Designing a nanobody against Mycobacterium Faa4p

A glutamate projecting from a helix sat at the centre of this site on the long chain fatty acid-CoA synthetase Faa4p of Mycobacterium, flanked by strands, one rich in arginine. All structures and binding effects described here were computed, and none was measured.

Target sequence: MPIQQPTLRRPQSFGSTRTRRVAPRVTGPTVGQCFDIEVIRDTDGWMVRIPEIGASARASRRAAIELVARECIAEQTGIPIGYVVVFVAREIV

Starting nanobody: QVKLQESGGGLVQPGESLTLSCAVSVRISSFSMVGWYRQAPGKQREMVASISRSGSEIYLDSVKGRFTVSRDNTKNTVKLQMNSLKPEDTAIYYCNAVNYYPDSEDRYWGQGTQVTVSS

In silico complex, binder last:
């Protein structure tokens, strides 16, 4: 059965399903989608809450917070990670 | 060739636990993220829990505190421990792996395993 997608790719015949997604092409200056995040220090490390998407993340170091937040948003929204911008709206130590 | 094979699904009662496992045919440390999505009938597929190459964990808020994602790089497996299961957790659960590039991604899916929590 053909797949009617922008790429028109047919599925492979093995037991696992492989899906390749190509991000929408942006032809002008890239405008990031900005998401507010909350950063919280606790006994096990750092927690990030991202209320706009109903998801959270954990990292062991504060320096990893912005990357993991962008990963979380990309996974939940499907927005390519290179277009995701985060703003720390609140930090609780 | 990347293959993902889920196991551990089944029928359980509310409040019970299940452990899903995913065997991956290549080193899982080569992926940006590995984890679990689910799709209930008539609903869109949603991310449930994922773990990054660096070990950072990401959770859908409705499962946080009940579900735990983990990986074993030596066994090339990804696991989802699901505790305190509820009927709304009923879905097909899919193992997923992704490599990110700045404006694209390569994403791989398993065949799915059914989890049914009786009401």
């Amino acid at each position: 059965m053909p797949i009617q997608q922008p790429t028109l790719r047919r599925p492979q015949s093995f037991g696992s399903t492989r899906t390749r997604r190509v991000a929408p092409r942006v032809t002008g200056p890239t405008v990031g989608q900005c998401f507010d995040i909350e950063v919280i220090r606790d006994t096990d490390g750092w927690m990030v809450r991202i209320p706009e998407i109903g998801a959270s993340a954990r990292a062991s170091r504060r320096a990893a917070i912005e990357l993991v937040a962008r990963e979380c948003i990309a996974e939940q929204t499907g927005i390519p990670i290179g277009y995701v911008v985060v703003f720390v709206a609140r930090e609780i130590v | 060739q990347v293959k993902l094979q889920e196991s551990g699904g089944g029928l359980v009662q509310p409040g019970e636990s299940l452990t899903l496992s995913c065997a991956v045919s290549v080193r899982i440390s080569s992926f940006s993220m590995v984890g679990w999505y689910r799709q209930a009938p008539g609903k869109q597929r949603e991310m449930v829990a994922s773990i990054s190459r660096s070990g950072s964990e990401i959770y859908l808020d409705s499962v946080k505190g009940r579900f735990t994602v983990s990986r074993d790089n030596t066994k090339n497996t990804v696991k989802l421990q699901m505790n305190s299961l509820k009927p709304e957790d009923t879905a097909i659960y899919y193992c997923n792996a992704v490599n990110y590039y700045p404006d694209s991604e390569d994403r791989y899916w398993g065949q799915g395993t059914q989890v049914t929590v009786s009401s």

Numbering runs sequentially along each chain. The central glutamate, target E75, met binder Y37, Y100 and R107. The binder's CDR2 paired with the target strand around S56 and R58, while CDR3 ran alongside target T19 to R21. Each round edited the current lead, initially this nanobody. Edited positions are always the binder's.

Round 1 changed D to A at position 103 in CDR3, where the aspartate lay against target Y83. Predicted affinity fell sharply, and the variant could not be placed reliably. Alanine may have been too small to hold that contact or support the loop.

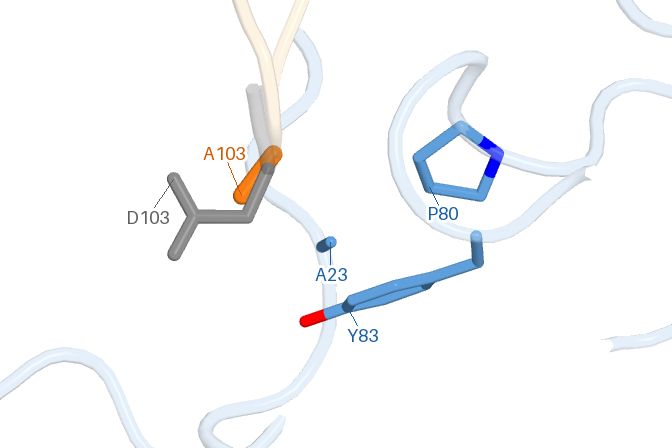
D to A at position 103 near target A23, P80 and Y83, with the old side chain gray, the new one orange and target residues blue. Here and below, any dashes link polar atoms that lie close in one sampled model; the text counts only contacts that most of the models share.

Round 2 made P to S at position 102, whose backbone hydrogen-bonded to that of target G82. The modelled interaction got much weaker, with no dependable pose. Serine can make backbone bonds too, so the likelier loss was proline's rigidity.

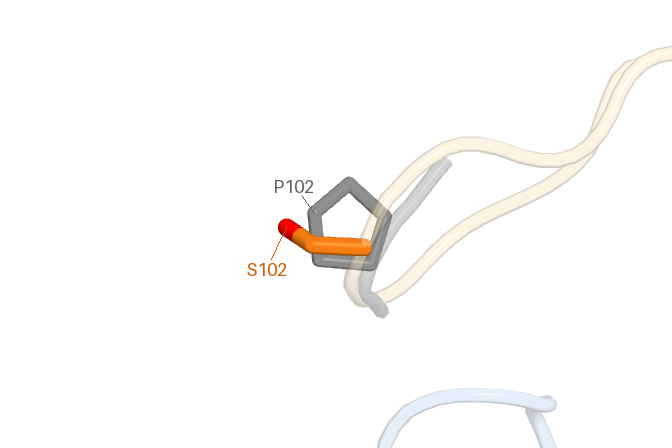
P to S at position 102, with no target residue near enough to draw.

Round 3 combined I to L at position 58 with S to P at position 104. The CDR2 isoleucine rested on target V68, E71 and C72; the CDR3 serine grazed R21 and A23. This was a far poorer predicted binder, of uncertain placement. Either altered helix packing or a constrained loop could have been responsible.

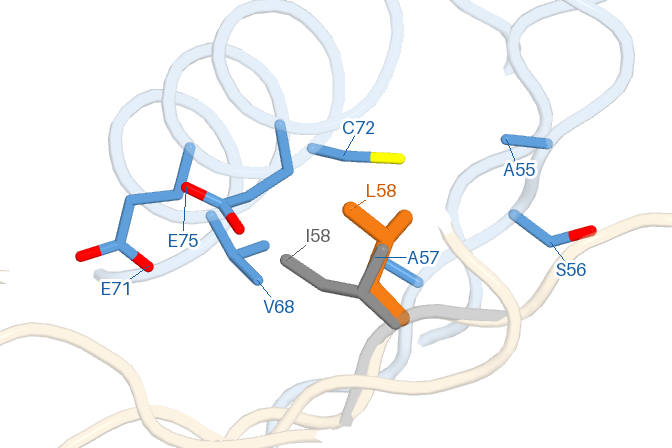
I to L at position 58 among target A55 to A57, V68, E71, C72 and E75.

Round 4 tried S to T at position 56, which contacted target V68, and Y to L at position 101, which brushed I81. Predicted binding was greatly reduced, and no trustworthy complex emerged. A branched threonine might have crowded the CDR2 turn, but the edits were not separated.

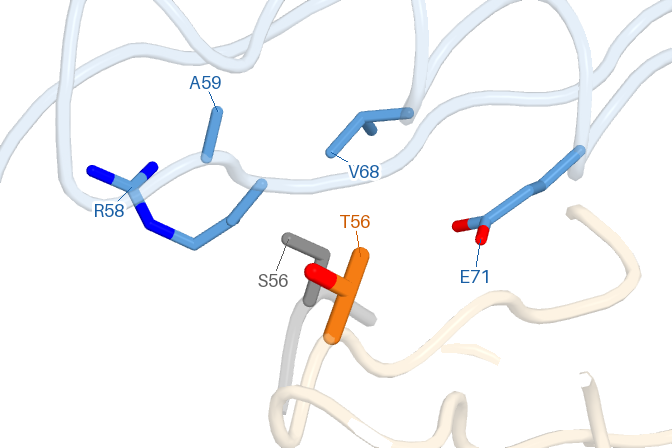
S to T at position 56 near target R58, A59, V68 and E71.

Round 5 paired S to P at position 52, at the edge of target E71, with E to L at position 105, which lay along R21 in a salt bridge. The variant ranked far worse and had no settled pose. Proline may have distorted CDR2, or leucine may have suited the charged surroundings poorly.

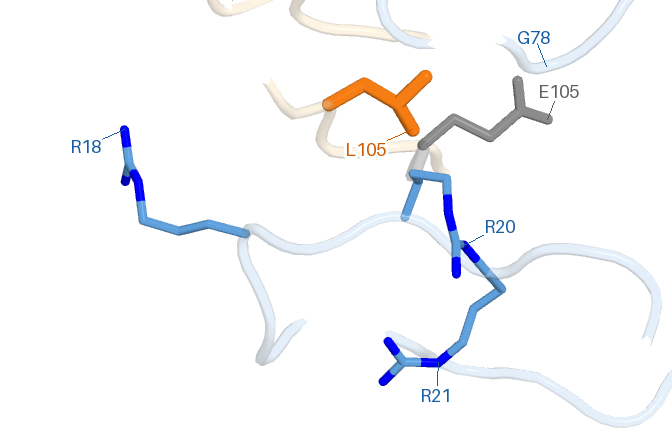
E to L at position 105 near target R18, R20, R21 and G78.

Round 6 made S to G at position 56 and E to S at position 105, the residues touching target V68 and R21 respectively. Predicted affinity rose, and this became the current lead. G56 only skimmed target R58 and V68, and S105 had no consistent partner. The binder shifted, gaining a hydrogen bond from its S52 to target E71 while loosening contacts with S16, E75 and V68. Smaller side chains perhaps allowed a better seating, and the R21 salt bridge appeared dispensable.

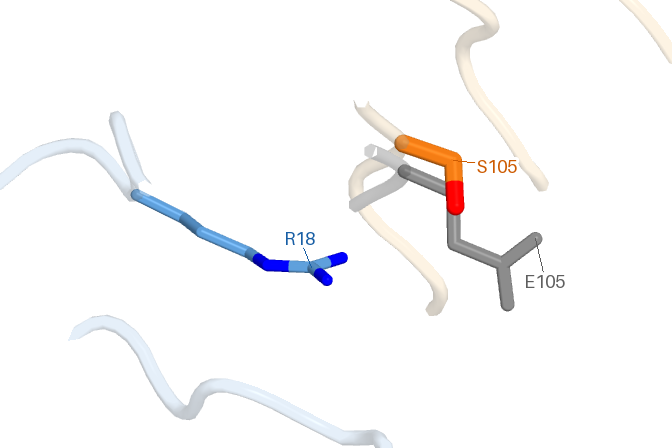
E to S at position 105 near target R18.

Round 7 tested G to S at position 56, lightly touching target R58 and V68, with S to G at position 105, which lacked a stable contact. The modelled interaction became far weaker and the pose unreliable. Glycine might have made CDR3 too flexible, though serine's return could have contributed.

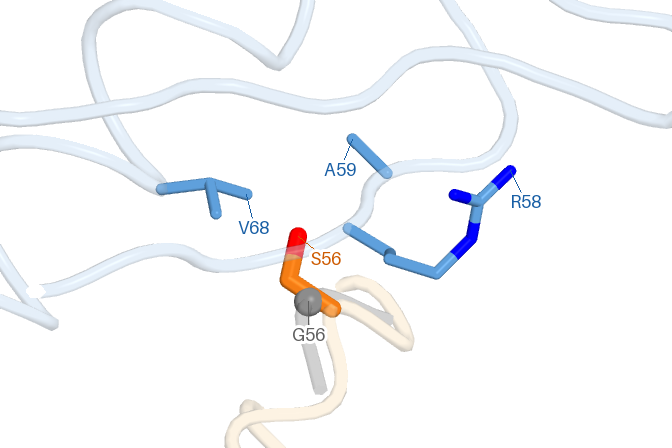
G to S at position 56 near target R58, A59 and V68.

Round 8 again used G to S at position 56, now with D to T at position 103, which grazed target P80 and Y83. Predicted affinity fell steeply, leaving the binding mode unresolved. As in round 1, losing the aspartate may have unsettled the loop, although here it did not change alone.

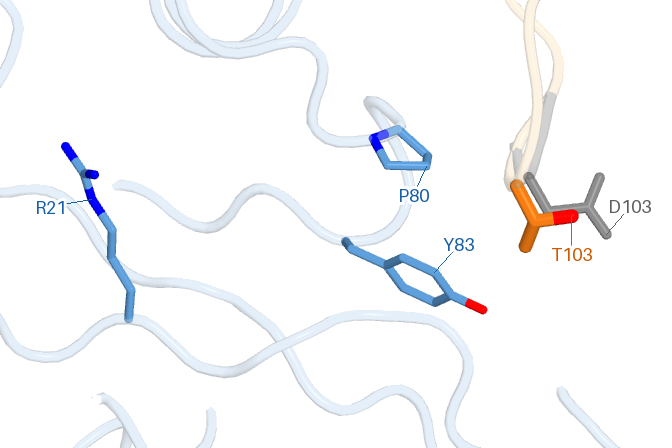
D to T at position 103 near target R21, P80 and Y83.

Round 9 changed V to I at position 98, a CDR3 residue in faint contact with target E75. It ranked far worse. Isoleucine touched E75 just as faintly, so the contacts did not explain the drop.

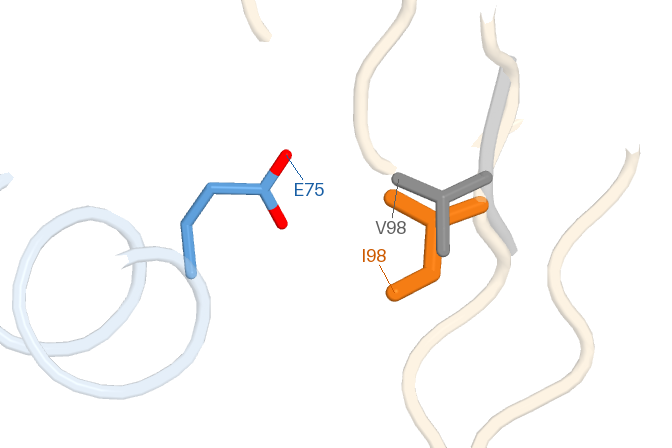
V to I at position 98 beside target E75.

Round 10 made S to R at position 54 in CDR2, where serine hydrogen-bonded to target E71. Predicted binding was much reduced, without a credible pose. Despite its complementary charge, arginine was probably too long to replace that short-range bond.

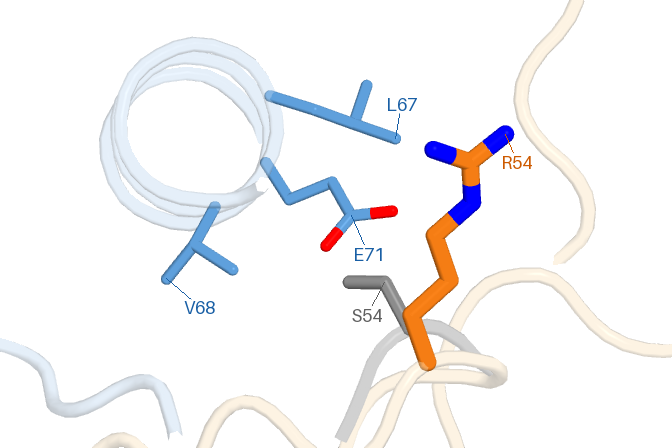
S to R at position 54 near target L67, V68 and E71.

Round 11 changed M to L at position 33 in CDR1, which leaned on target E71 and E75. The result was a better predicted binder and the new current lead. Leucine kept only the E75 contact. As the pose moved, binder I58 settled against target V68 and E71, and binder D61 regained its backbone bond with target G54. The shorter side chain plausibly let neighbouring residues approach more closely.

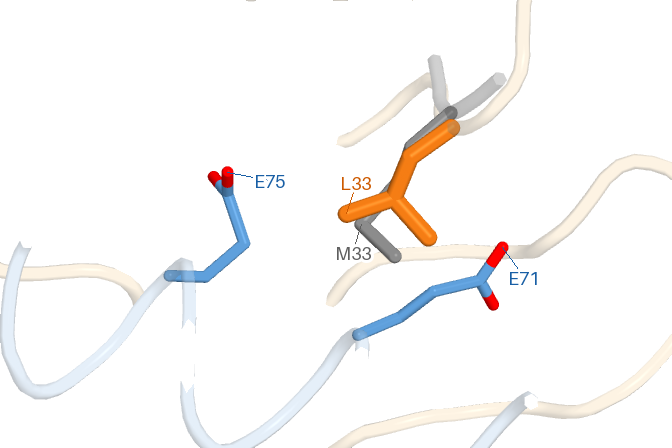
M to L at position 33 beside target E71 and E75.

Round 12 tried S to P at position 32, which just reached target E71. Predicted affinity fell a long way, and the placement was doubtful. With so little contact to lose, distortion of the CDR1 backbone seemed the likely cause.

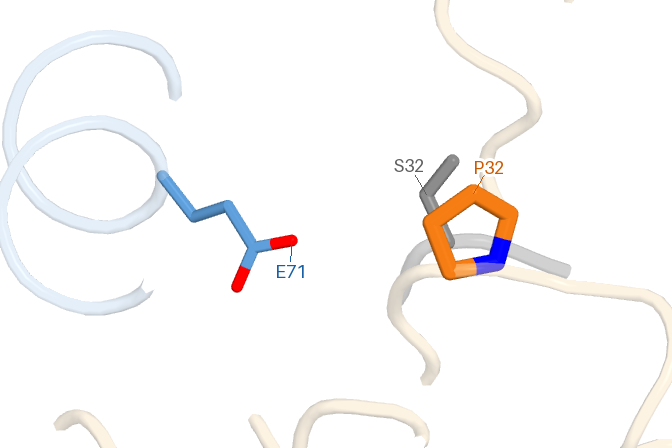
S to P at position 32 near target E71.

Round 13 joined G to S at position 56 with Y to F at position 100. The glycine skimmed target R58, A59 and V68; the tyrosine nestled against E71, A74, E75 and I81 and hydrogen-bonded to E75. Predicted binding was essentially unchanged, and the current lead stayed. The serine met target A59 and V68, while phenylalanine kept the ring contacts without the hydrogen bond. Binder L33 and Y37 gained helix contacts as S52 and I58 lost theirs with target E71. The ring seemed to matter more than its hydroxyl, unless the edits offset each other.

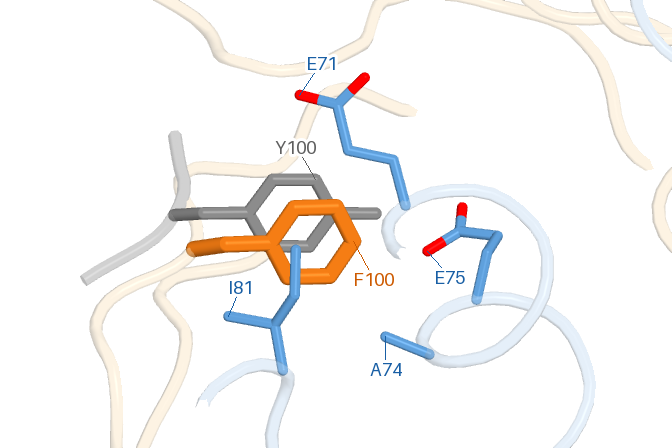
Y to F at position 100 among target E71, A74, E75 and I81.

Round 14 combined S to A at position 32, grazing target E71, with Y to F at position 59 in CDR2, backbone-bonded to target S56. The modelled interaction got stronger, and both edits entered the current lead. A32 still only grazed E71, whereas F59 kept the backbone bond and lay across target M47, S56, A57 and R58. In the shifted pose, binder Y37 bonded to the backbone of target E75, I58 moved from V68 and E71 toward E75, and Y100 lost A74. The less polar ring may have fitted the strand surface better, though neither edit was tested alone.

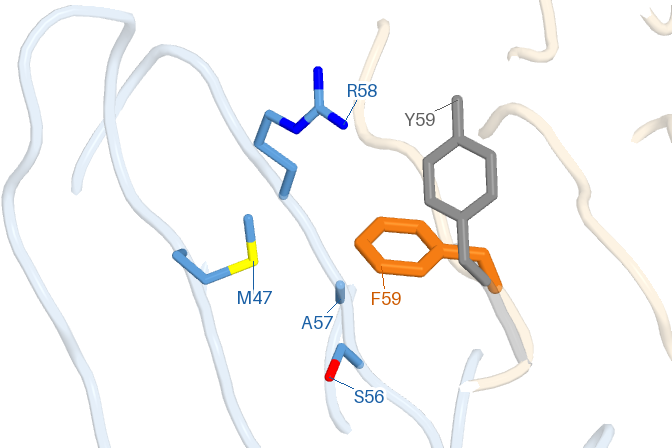
Y to F at position 59 beside target M47, S56, A57 and R58.

Round 15 made S to D at position 52, hydrogen-bonded to target E71, and S to G at position 104, lightly touching R20, R21 and P80. Predicted binding was severely reduced, with no convincing pose. Aspartate beside glutamate would be expected to repel, and glycine may also have loosened CDR3.

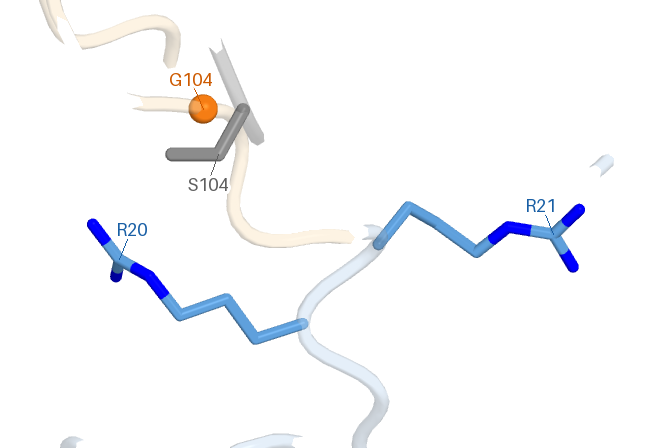
S to G at position 104 near target R20 and R21.

Round 16 paired F to M at position 59, which covered target M47 and S56 to R58, with D to E at position 103, which brushed V22, A23, P80 and Y83. This was a much poorer predicted binder. E103 formed a salt bridge with target R25 and hydrogen-bonded and packed with Y83, but M59 merely grazed target S56. The pose moved, breaking bonds to the backbones of target G54 and E75. Lost strand pairing and ring contacts probably outweighed the gains.

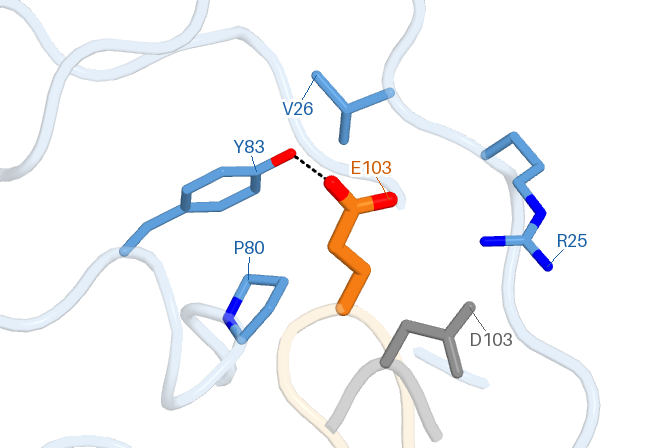
D to E at position 103 near target R25, V26, P80 and Y83.

The best design came from round 14 and carried A32, L33, G56, F59 and S105. It ranked far better than the start, with a confidently predicted interface.

Final nanobody: QVKLQESGGGLVQPGESLTLSCAVSVRISSFALVGWYRQAPGKQREMVASISRSGGEIFLDSVKGRFTVSRDNTKNTVKLQMNSLKPEDTAIYYCNAVNYYPDSSDRYWGQGTQVTVSS

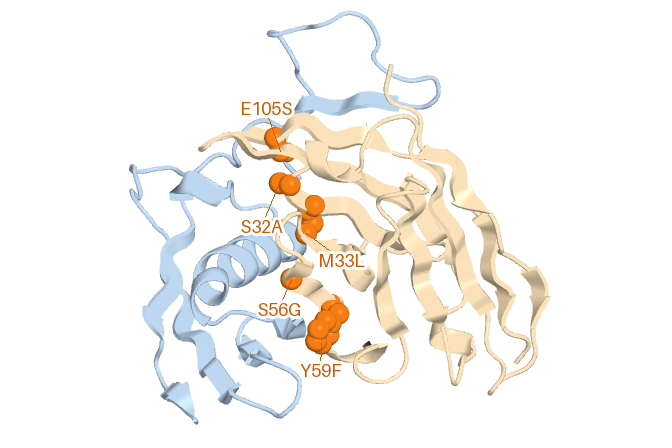
The final complex, target pale blue and binder pale orange, with side chains that differ from the start as orange spheres.

The predictions favor surrounding target E75 with a hydrogen-bonding Y37, a positive R107, compact hydrophobic L33 and I58, and an aromatic ring at binder position 100. They favor backbone pairing on both flanks: binder E57, F59 and D61 along target G54 to R58, with a ring at 59, and binder S105 and R107 along target R21 and T19. Acidic E57 and D106 complement the target's arginines, while small, neutral hydroxyls at binder 52 and 54 suit target E71. Binder V98, P102 and D103 are best kept, and 56 and 105 kept small. The predictions argue against proline at 32, arginine at 54 and, less certainly because those edits came in pairs, proline or negative charge at 52 and glycine or proline at the CDR3 tip around 104.